The starting design was a 126-residue nanobody (VHH), and it had no well-defined position on its target, an HMA domain-containing protein from Bacteroides graminisolvens. All structures here were modelled, and every effect on binding came from a computed interface score rather than a measurement. Residues are numbered sequentially along each chain, not by an antibody scheme.

Target sequence: MKKVFLMLTIVAFSSVVVNAQSHVGHHATTTQKAKTSSTHAMLGVQGNCDMCKARNEKAALGVKGVSSAMWEAKDQKLHVNYNASVTNLSAISKAIAKVGHDTEKDKAIPEVYKALPGCCKYKK

Starting nanobody: QVQLVESGGGLVQAGGSLRLSCAVSGRTFSDLDVGWFRQAPGKEREFVATIFSVGDITLYADSVKGRFTISRDTAKNMVFLQMNSLKIEDTALYYCAVLSPERRSGGSLGSYYIYWGQGTQVTVSS

This is the structural model for those sequences.
């Protein structure tokens, strides 16, 4: 019953150190720098009514890094401002799809869409 | 992969309160969106409430808004549904559910899975 012995052996003998340490802090790939300014974007989002507007905007605003969101049924577009060093449009799209609304990038979760109020049922 | 255990259901008088609990295990809890759904006999399963991992944003079905509150305790890997001012029409089997994050490669277009618990019965009597 000496598995601990084997663990100590592993620790002691990593000439294979190949080295998680060289991996540690040595990734040469430049990470994308933080942006300090807000990014404005539009995302196609389906919906019918003021309840859809409220839901879509709340979902977008719930994504960390989103500073404003406005959706209008008239044009089926979400206008959003966000910090691109913190989030991106794909994350915003997924958040909206999770709450039952199709976007140009992601489809609604079927069980959530089915549960929406009748005025929010944009699929025919 | 993901395990869900609901508890806290029972019999309660109309106007009363219950608190449902959902224990979530098997994956990193902080990344999960967790919701409650319910199904009354002879009816389709319906959405009740969801709490998203991001910002603790909540959404409620209109039928429960103002009466039910969803919350989470990340340290305990628990999600709760506080149900106040219960009505007879709230009688149902209540399911905890996890919305699976989309897998990376096919992930640009959203396809989500829902992992379901076994449910806990809530019965509201007059």
């Amino acid at each position: 019953m000496k598995k601990v012995f084997l663990m100590l052996t592993i620790v002691a003998f990593s000439s294979v150190v190949v080295n998680a340490q060289s991996h540690v802090g040595h990734h040469a790939t430049t990470t994308q720098k933080a942006k300090t300014s807000s990014t404005h974007a539009m995302l196609g989002v389906q919906g019918n009514c003021d309840m859809c507007k409220a839901r879509n905007e709340k979902a977008a605003l719930g994504v960390k890094g989103v500073s404003s969101a406005m959706w209008e049924a008239k044009d089926q577009k979400l206008h959003v401002n966000y910090n691109a060093s913190v989030t991106n449009l794909s994350a915003i799209s997924k958040a909206i799809a999770k709450v039952g609304h199709d976007t140009e990038k992601d489809k609604a979760i079927p069980e959530v869409y089915k549960a929406l109020p009748g005025c929010c049922k944009y699929k025919k | 992969q993901v395990q869900l255990v609901e508890s806290g259901g029972g019999l309660v008088q109309a106007g009363g309160s219950l608190r449902l609990s959902c224990a979530v295990s098997g994956r990193t809890f902080s990344d999960l969106d967790v919701g409650w759904f319910r199904q009354a006999p002879g009816k389709e399963r319906e959405f009740v409430a969801t709490i998203f991992s991001v910002g603790d944003i909540t959404l409620y079905a209109d039928s429960v808004k103002g009466r039910f509150t969803i919350s989470r305790d990340t340290a305990k890997n628990m999600v709760f549904l506080q149900m106040n001012s219960l009505k007879i029409e709230d009688t149902a089997l209540y399911y905890c559910a996890v919305l699976s994050p989309e897998r990376r490669s096919g992930g640009s277009l959203g396809s989500y899975y829902i992992y379901w618990g076994q449910g806990t019965q809530v019965t509201v009597s007059s």

## Step 1: I57S/S108T/L109W

The predicted effect of I57S/S108T/L109W was negative. CDR2 lost a hydrophobic side chain while CDR3 gained bulk, but neither design could be placed reliably on the target, so contacts offered no explanation.

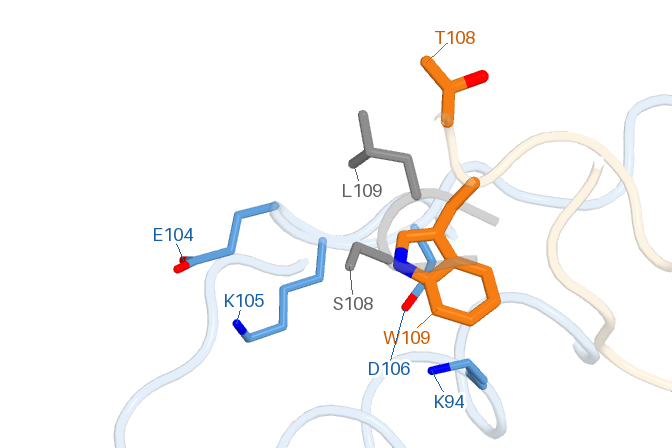
L109W and S108T are shown with target K94, E104, K105 and D106, with old side chains in gray, new ones in orange and target residues in blue. These views use one predicted model apiece and draw its polar contacts as dashes; the description keeps to bonds found in a majority of the models.

## Step 2: D33L/I57L/L59N

With D33L/I57L/L59N, computed binding went down. The changes removed a negative charge from CDR1 and, in CDR2, reshaped one aliphatic side chain and made another polar. The binding mode remained unresolved.

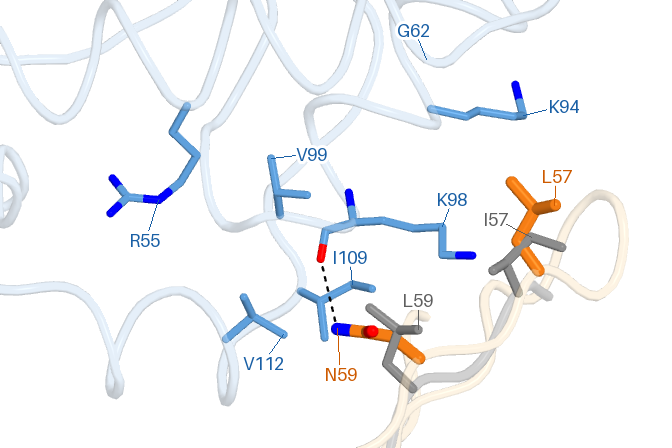
I57L and L59N are shown with target R55, G62, K94, K98, V99, I109 and V112.

## Step 3: F52E

F52E was inferior by the score. Replacing a CDR2 aromatic ring with a carboxylate may have removed useful nonpolar surface, although no dependable model existed to show it. The starting design remained the running best.

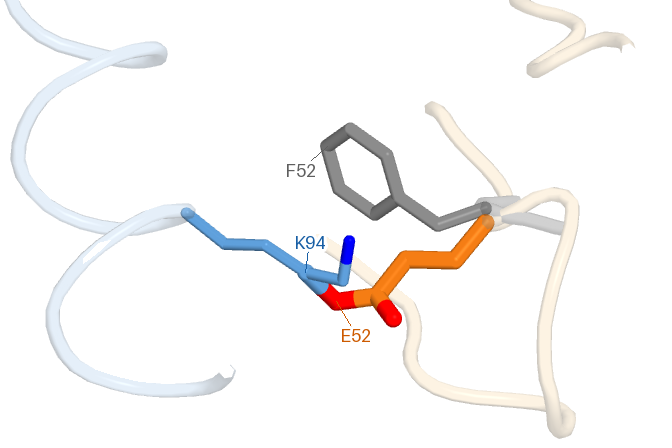
F52E is shown near target K94, with the old binder laid onto the new pose.

## Step 4: V54H/L99Y/Y112F

Predicted affinity was far higher with V54H/L99Y/Y112F, which became the running best. The previously unplaced nanobody now settled on a largely helical face of the target. In CDR2, H54 lay against target G62 and A95, whose small size leaves room for a ring. In CDR3, Y99 met target I109, while F112 nestled among target K94, A97, K98 and I109.

Lysine has a long hydrocarbon stem, so this last patch plausibly suited a ring without a hydroxyl. All three new residues touched the target, and the gain could not be assigned to any one.

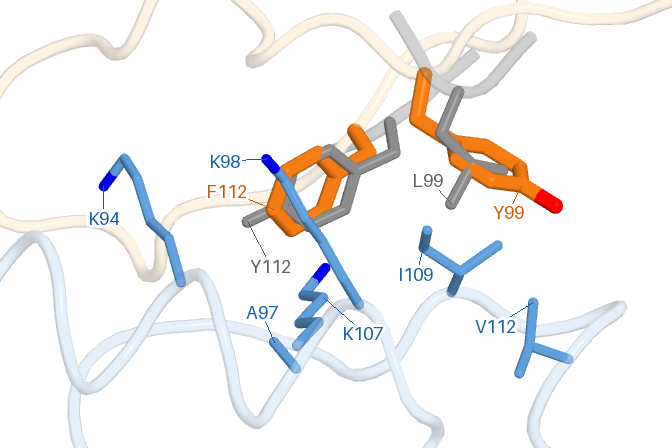
Y112F and L99Y are shown with target K94, A97, K98, K107, I109 and V112.

## Step 5: G110F/F112M

G110F/F112M was computed to be strongly unfavorable. Binder G110 had formed backbone-to-backbone hydrogen bonds with target K105 and K107, and binder F112 had occupied the neighboring patch around target A97. The variant had no settled position. A ring at 110 may have obstructed the close approach of the backbones, or flexible methionine may have replaced the ring at 112 poorly.

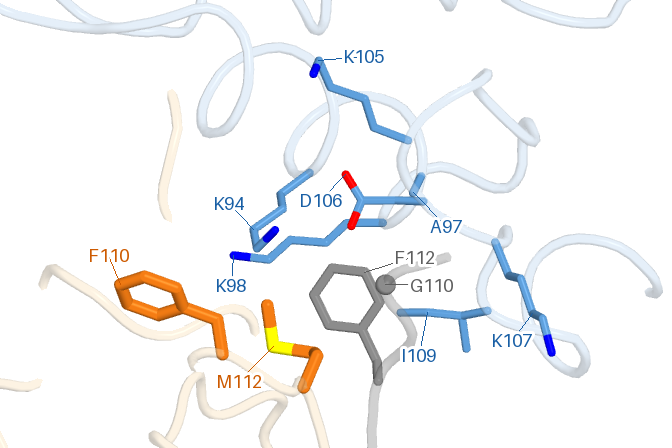
F112M and G110F are shown with target K94, A97, K98, K105, D106, K107 and I109, with the variant laid onto the earlier pose.

## Step 6: I57M/L59D/G110K

Computed binding fell sharply with I57M/L59D/G110K. Binder I57 had rested on target K58 and binder L59 on target V99, but the variant could not be docked reliably. Aspartate is a poor partner for valine, and lysine at 110 would have brought positive charge toward target K105 and K107. Either could have contributed.

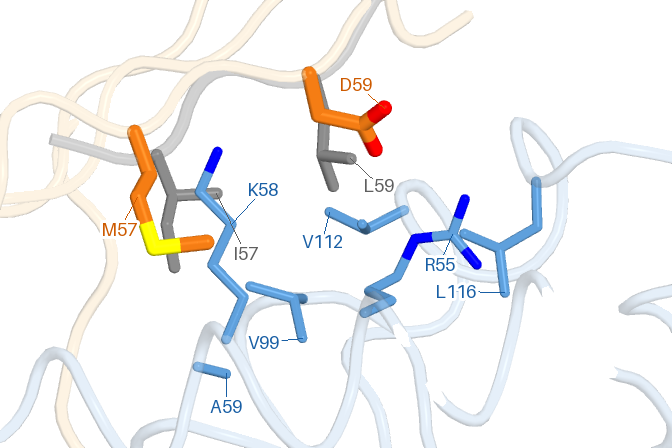
L59D and I57M are shown with target R55, K58, A59, V99, V112 and L116, with the variant laid onto the earlier pose.

## Step 7: H54Y/L109E

For H54Y/L109E, the predicted effect was negative. Binder Y54 kept the histidine's contact with target G62 but exchanged A95 for V63 and K64. Binder L109 had leaned on target K105 and K107, whereas glutamate made no lasting contact despite its complementary charge, and the backbone hydrogen bonds of adjacent G110 disappeared.

New contacts of binder F47 with target E111 and binder Y99 with target K98 did not compensate. The pattern suggested that this lysine-rich loop was better held by nonpolar packing and backbone pairing than by charge.

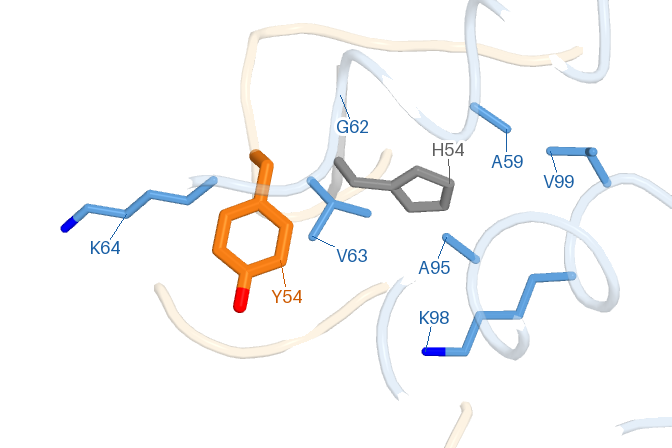
H54Y is shown with target A59, G62, V63, K64, A95, K98 and V99.

## Step 8: S100R

S100R left predicted affinity essentially unchanged. Neither serine nor arginine at this CDR3 position touched the target consistently, although binder F112 lost its contact with target A97. The change was not retained.

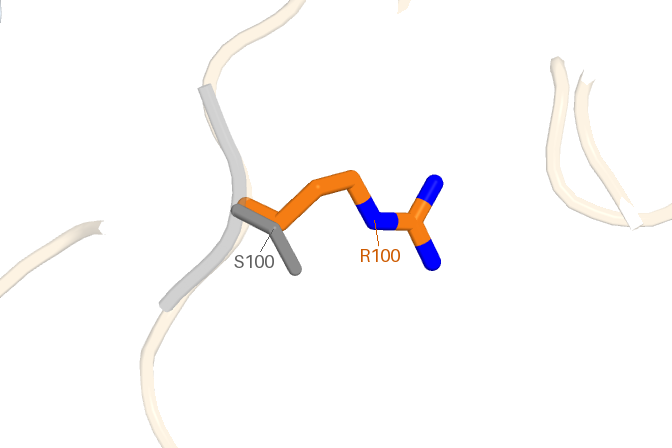
S100R is shown, with no target residue close enough to be drawn.

## Step 9: I114Y

I114Y was far inferior by the score. Binder I114 had only grazed target I109 and E111, yet with tyrosine the complex lost its defined arrangement. Because the change stood alone, it showed that a lightly contacting position could be sensitive. The larger ring may have crowded the interface or disturbed CDR3.

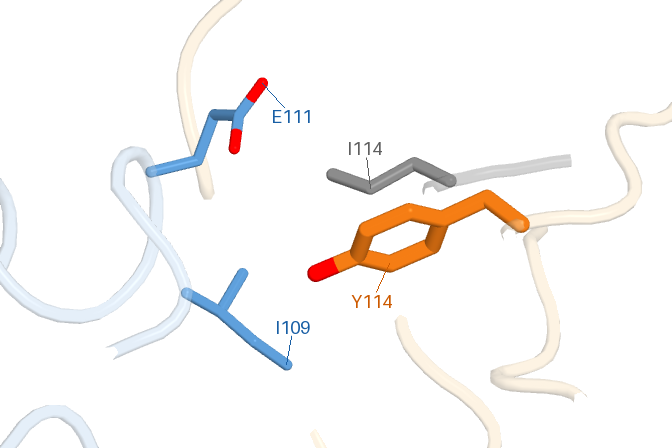
I114Y is shown with target I109 and E111.

## Step 10: G55D/L109I/G110Y

The predicted effect of G55D/L109I/G110Y was strongly negative. Binder G55 had brushed target G62, while L109 and G110 had held target K105 and K107. No reliable placement survived. Losing two glycines may have restricted both loops, and branched isoleucine may have fitted the lysines less well, but these effects were inseparable.

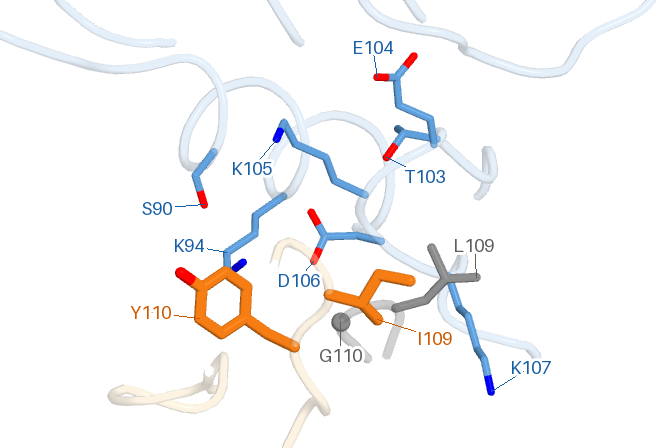
L109I and G110Y are shown with target S90, K94 and T103 through K107, with the variant laid onto the earlier pose.

## Step 11: H54S/G110R/I114Y

Predicted affinity was much lower with H54S/G110R/I114Y, and the nanobody's position became uncertain. Serine removed the ring that had covered target G62 and A95, and arginine replaced the glycine paired with the target's lysine-rich loop. I114Y had been strongly unfavorable alone, so little could be inferred about the other changes.

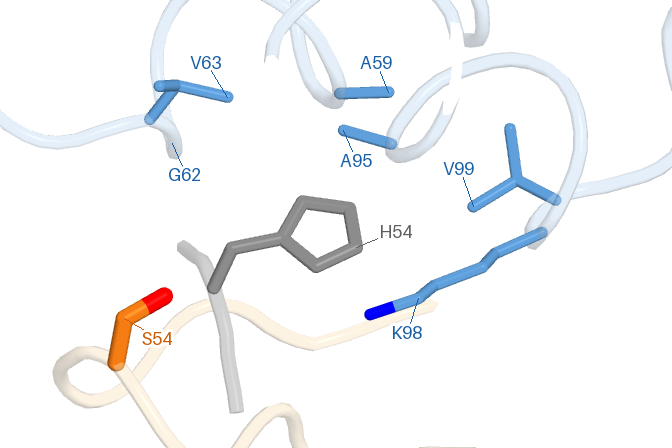
H54S is shown with target A59, G62, V63, A95, K98 and V99.

## Step 12: F52Y/F112L

F52Y/F112L was computed to be highly unfavorable. Binder F52 had lain against target K98 and V99, and binder F112 had reached K98 along with K94, A97 and I109. The variant lacked a dependable binding mode. These conservative changes hinted at a close fit, with little room for a hydroxyl at 52 or a need for a flat ring at 112.

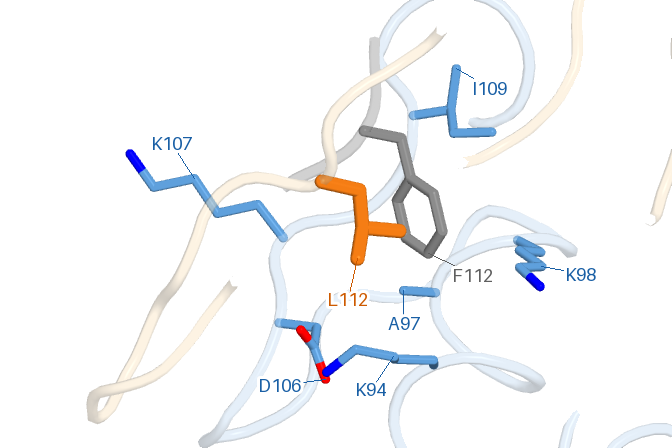
F112L is shown with target K94, A97, K98, D106, K107 and I109.

## Step 13: G55A/R103P

With G55A/R103P, computed binding went up, and the variant became the running best. Binder A55 lightly touched target K58 as well as G62, which glycine had already brushed. Position 103 had no persistent contact before or after. Elsewhere, binder L59 gained target L116 and binder F47 lost target V112. Alanine and proline both restrict the backbone and may have steadied their loops, although neither was tested alone.

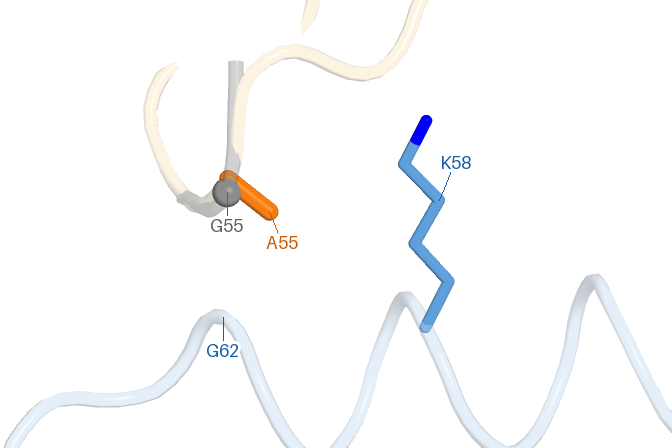
G55A is shown with target K58 and G62.

## Step 14: H54R/L109F

Computed binding dropped steeply with H54R/L109F. In the running best, binder H54 had contacted target A59, A95 and K98 and hydrogen-bonded to the backbone of A95, while binder L109 had lain along target K105 and K107. The variant could not be positioned with any certainty. Arginine may have been too long and too positive beside target K98, or phenylalanine too bulky for the loop.

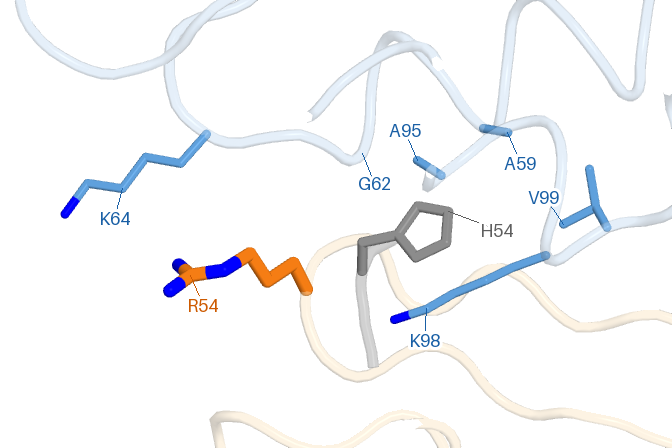
H54R is shown with target A59, G62, K64, A95, K98 and V99.

## Step 15: S100R

S100R, now made on the design carrying G55A/R103P, was far superior by the score and became the running best. The contacts did not explain this. Arginine, like serine, made no lasting contact, binder H54 and I57 both lost target A59, and H54 lost its hydrogen bond to target A95. Since the same change had been neutral in step 8, its effect appeared to depend on A55, P103 or both, perhaps through the shape of CDR3.

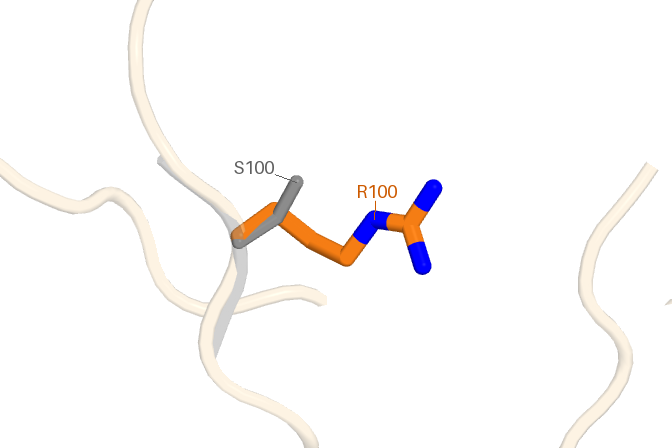
S100R is shown, with no target residue near enough to appear.

## Step 16: D33R/Y99W

The predicted effect of D33R/Y99W was severely negative. Binder D33 had formed a salt bridge with target K98, and binder Y99 had covered target I109 and V112. The variant had no well-defined placement. Charge reversal probably turned attraction into repulsion, although the larger tryptophan may also have fitted poorly.

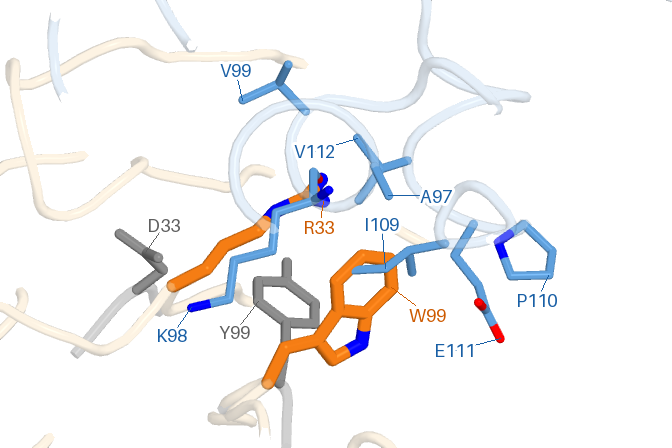
Y99W and D33R are shown with target A97, K98, V99 and I109 through V112, with the variant laid onto the earlier pose.

## The final design

The overall best was the design from step 15, carrying V54H/G55A/L99Y/S100R/R103P/Y112F. It was far superior to the start by the score, and its interface was predicted with confidence.

Final nanobody: QVQLVESGGGLVQAGGSLRLSCAVSGRTFSDLDVGWFRQAPGKEREFVATIFSHADITLYADSVKGRFTISRDTAKNMVFLQMNSLKIEDTALYYCAVYRPEPRSGGSLGSFYIYWGQGTQVTVSS

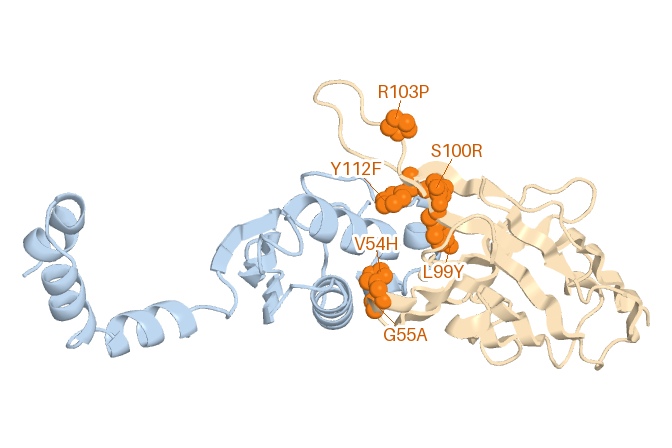
The whole final complex is shown, with the target in pale blue, the binder in pale orange and side chains that differ from the start as orange spheres.

The predictions favored a binder that surrounded target K98, with an acidic D33 for its charge and phenylalanines at 52 and 112 for nonpolar packing. These rings and binder Y99 also covered target V99, I109 and V112. In CDR2, the favored residues were a compact histidine against target G62 and A95, a small alanine at 55, and aliphatic I57 and L59 against target K58, V99 and L116, with binder D56 adding a backbone hydrogen bond to K58.

At the target's K105 and K107, the models favored binder L109 for packing and G110 for backbone pairing. Binder I114 and framework F37 met target E111, and framework F47 met target A115. Binder R100 was favored in the presence of A55 and P103, despite making no steady contact.

The clearest change to avoid was tyrosine at binder position 114, and glutamate at 52 was also unfavorable alone in the starting design. The predictions further argued against replacing binder G110, F112, L109 or H54, reversing the charge at 33, or making 59 polar, although that evidence came only from combined changes.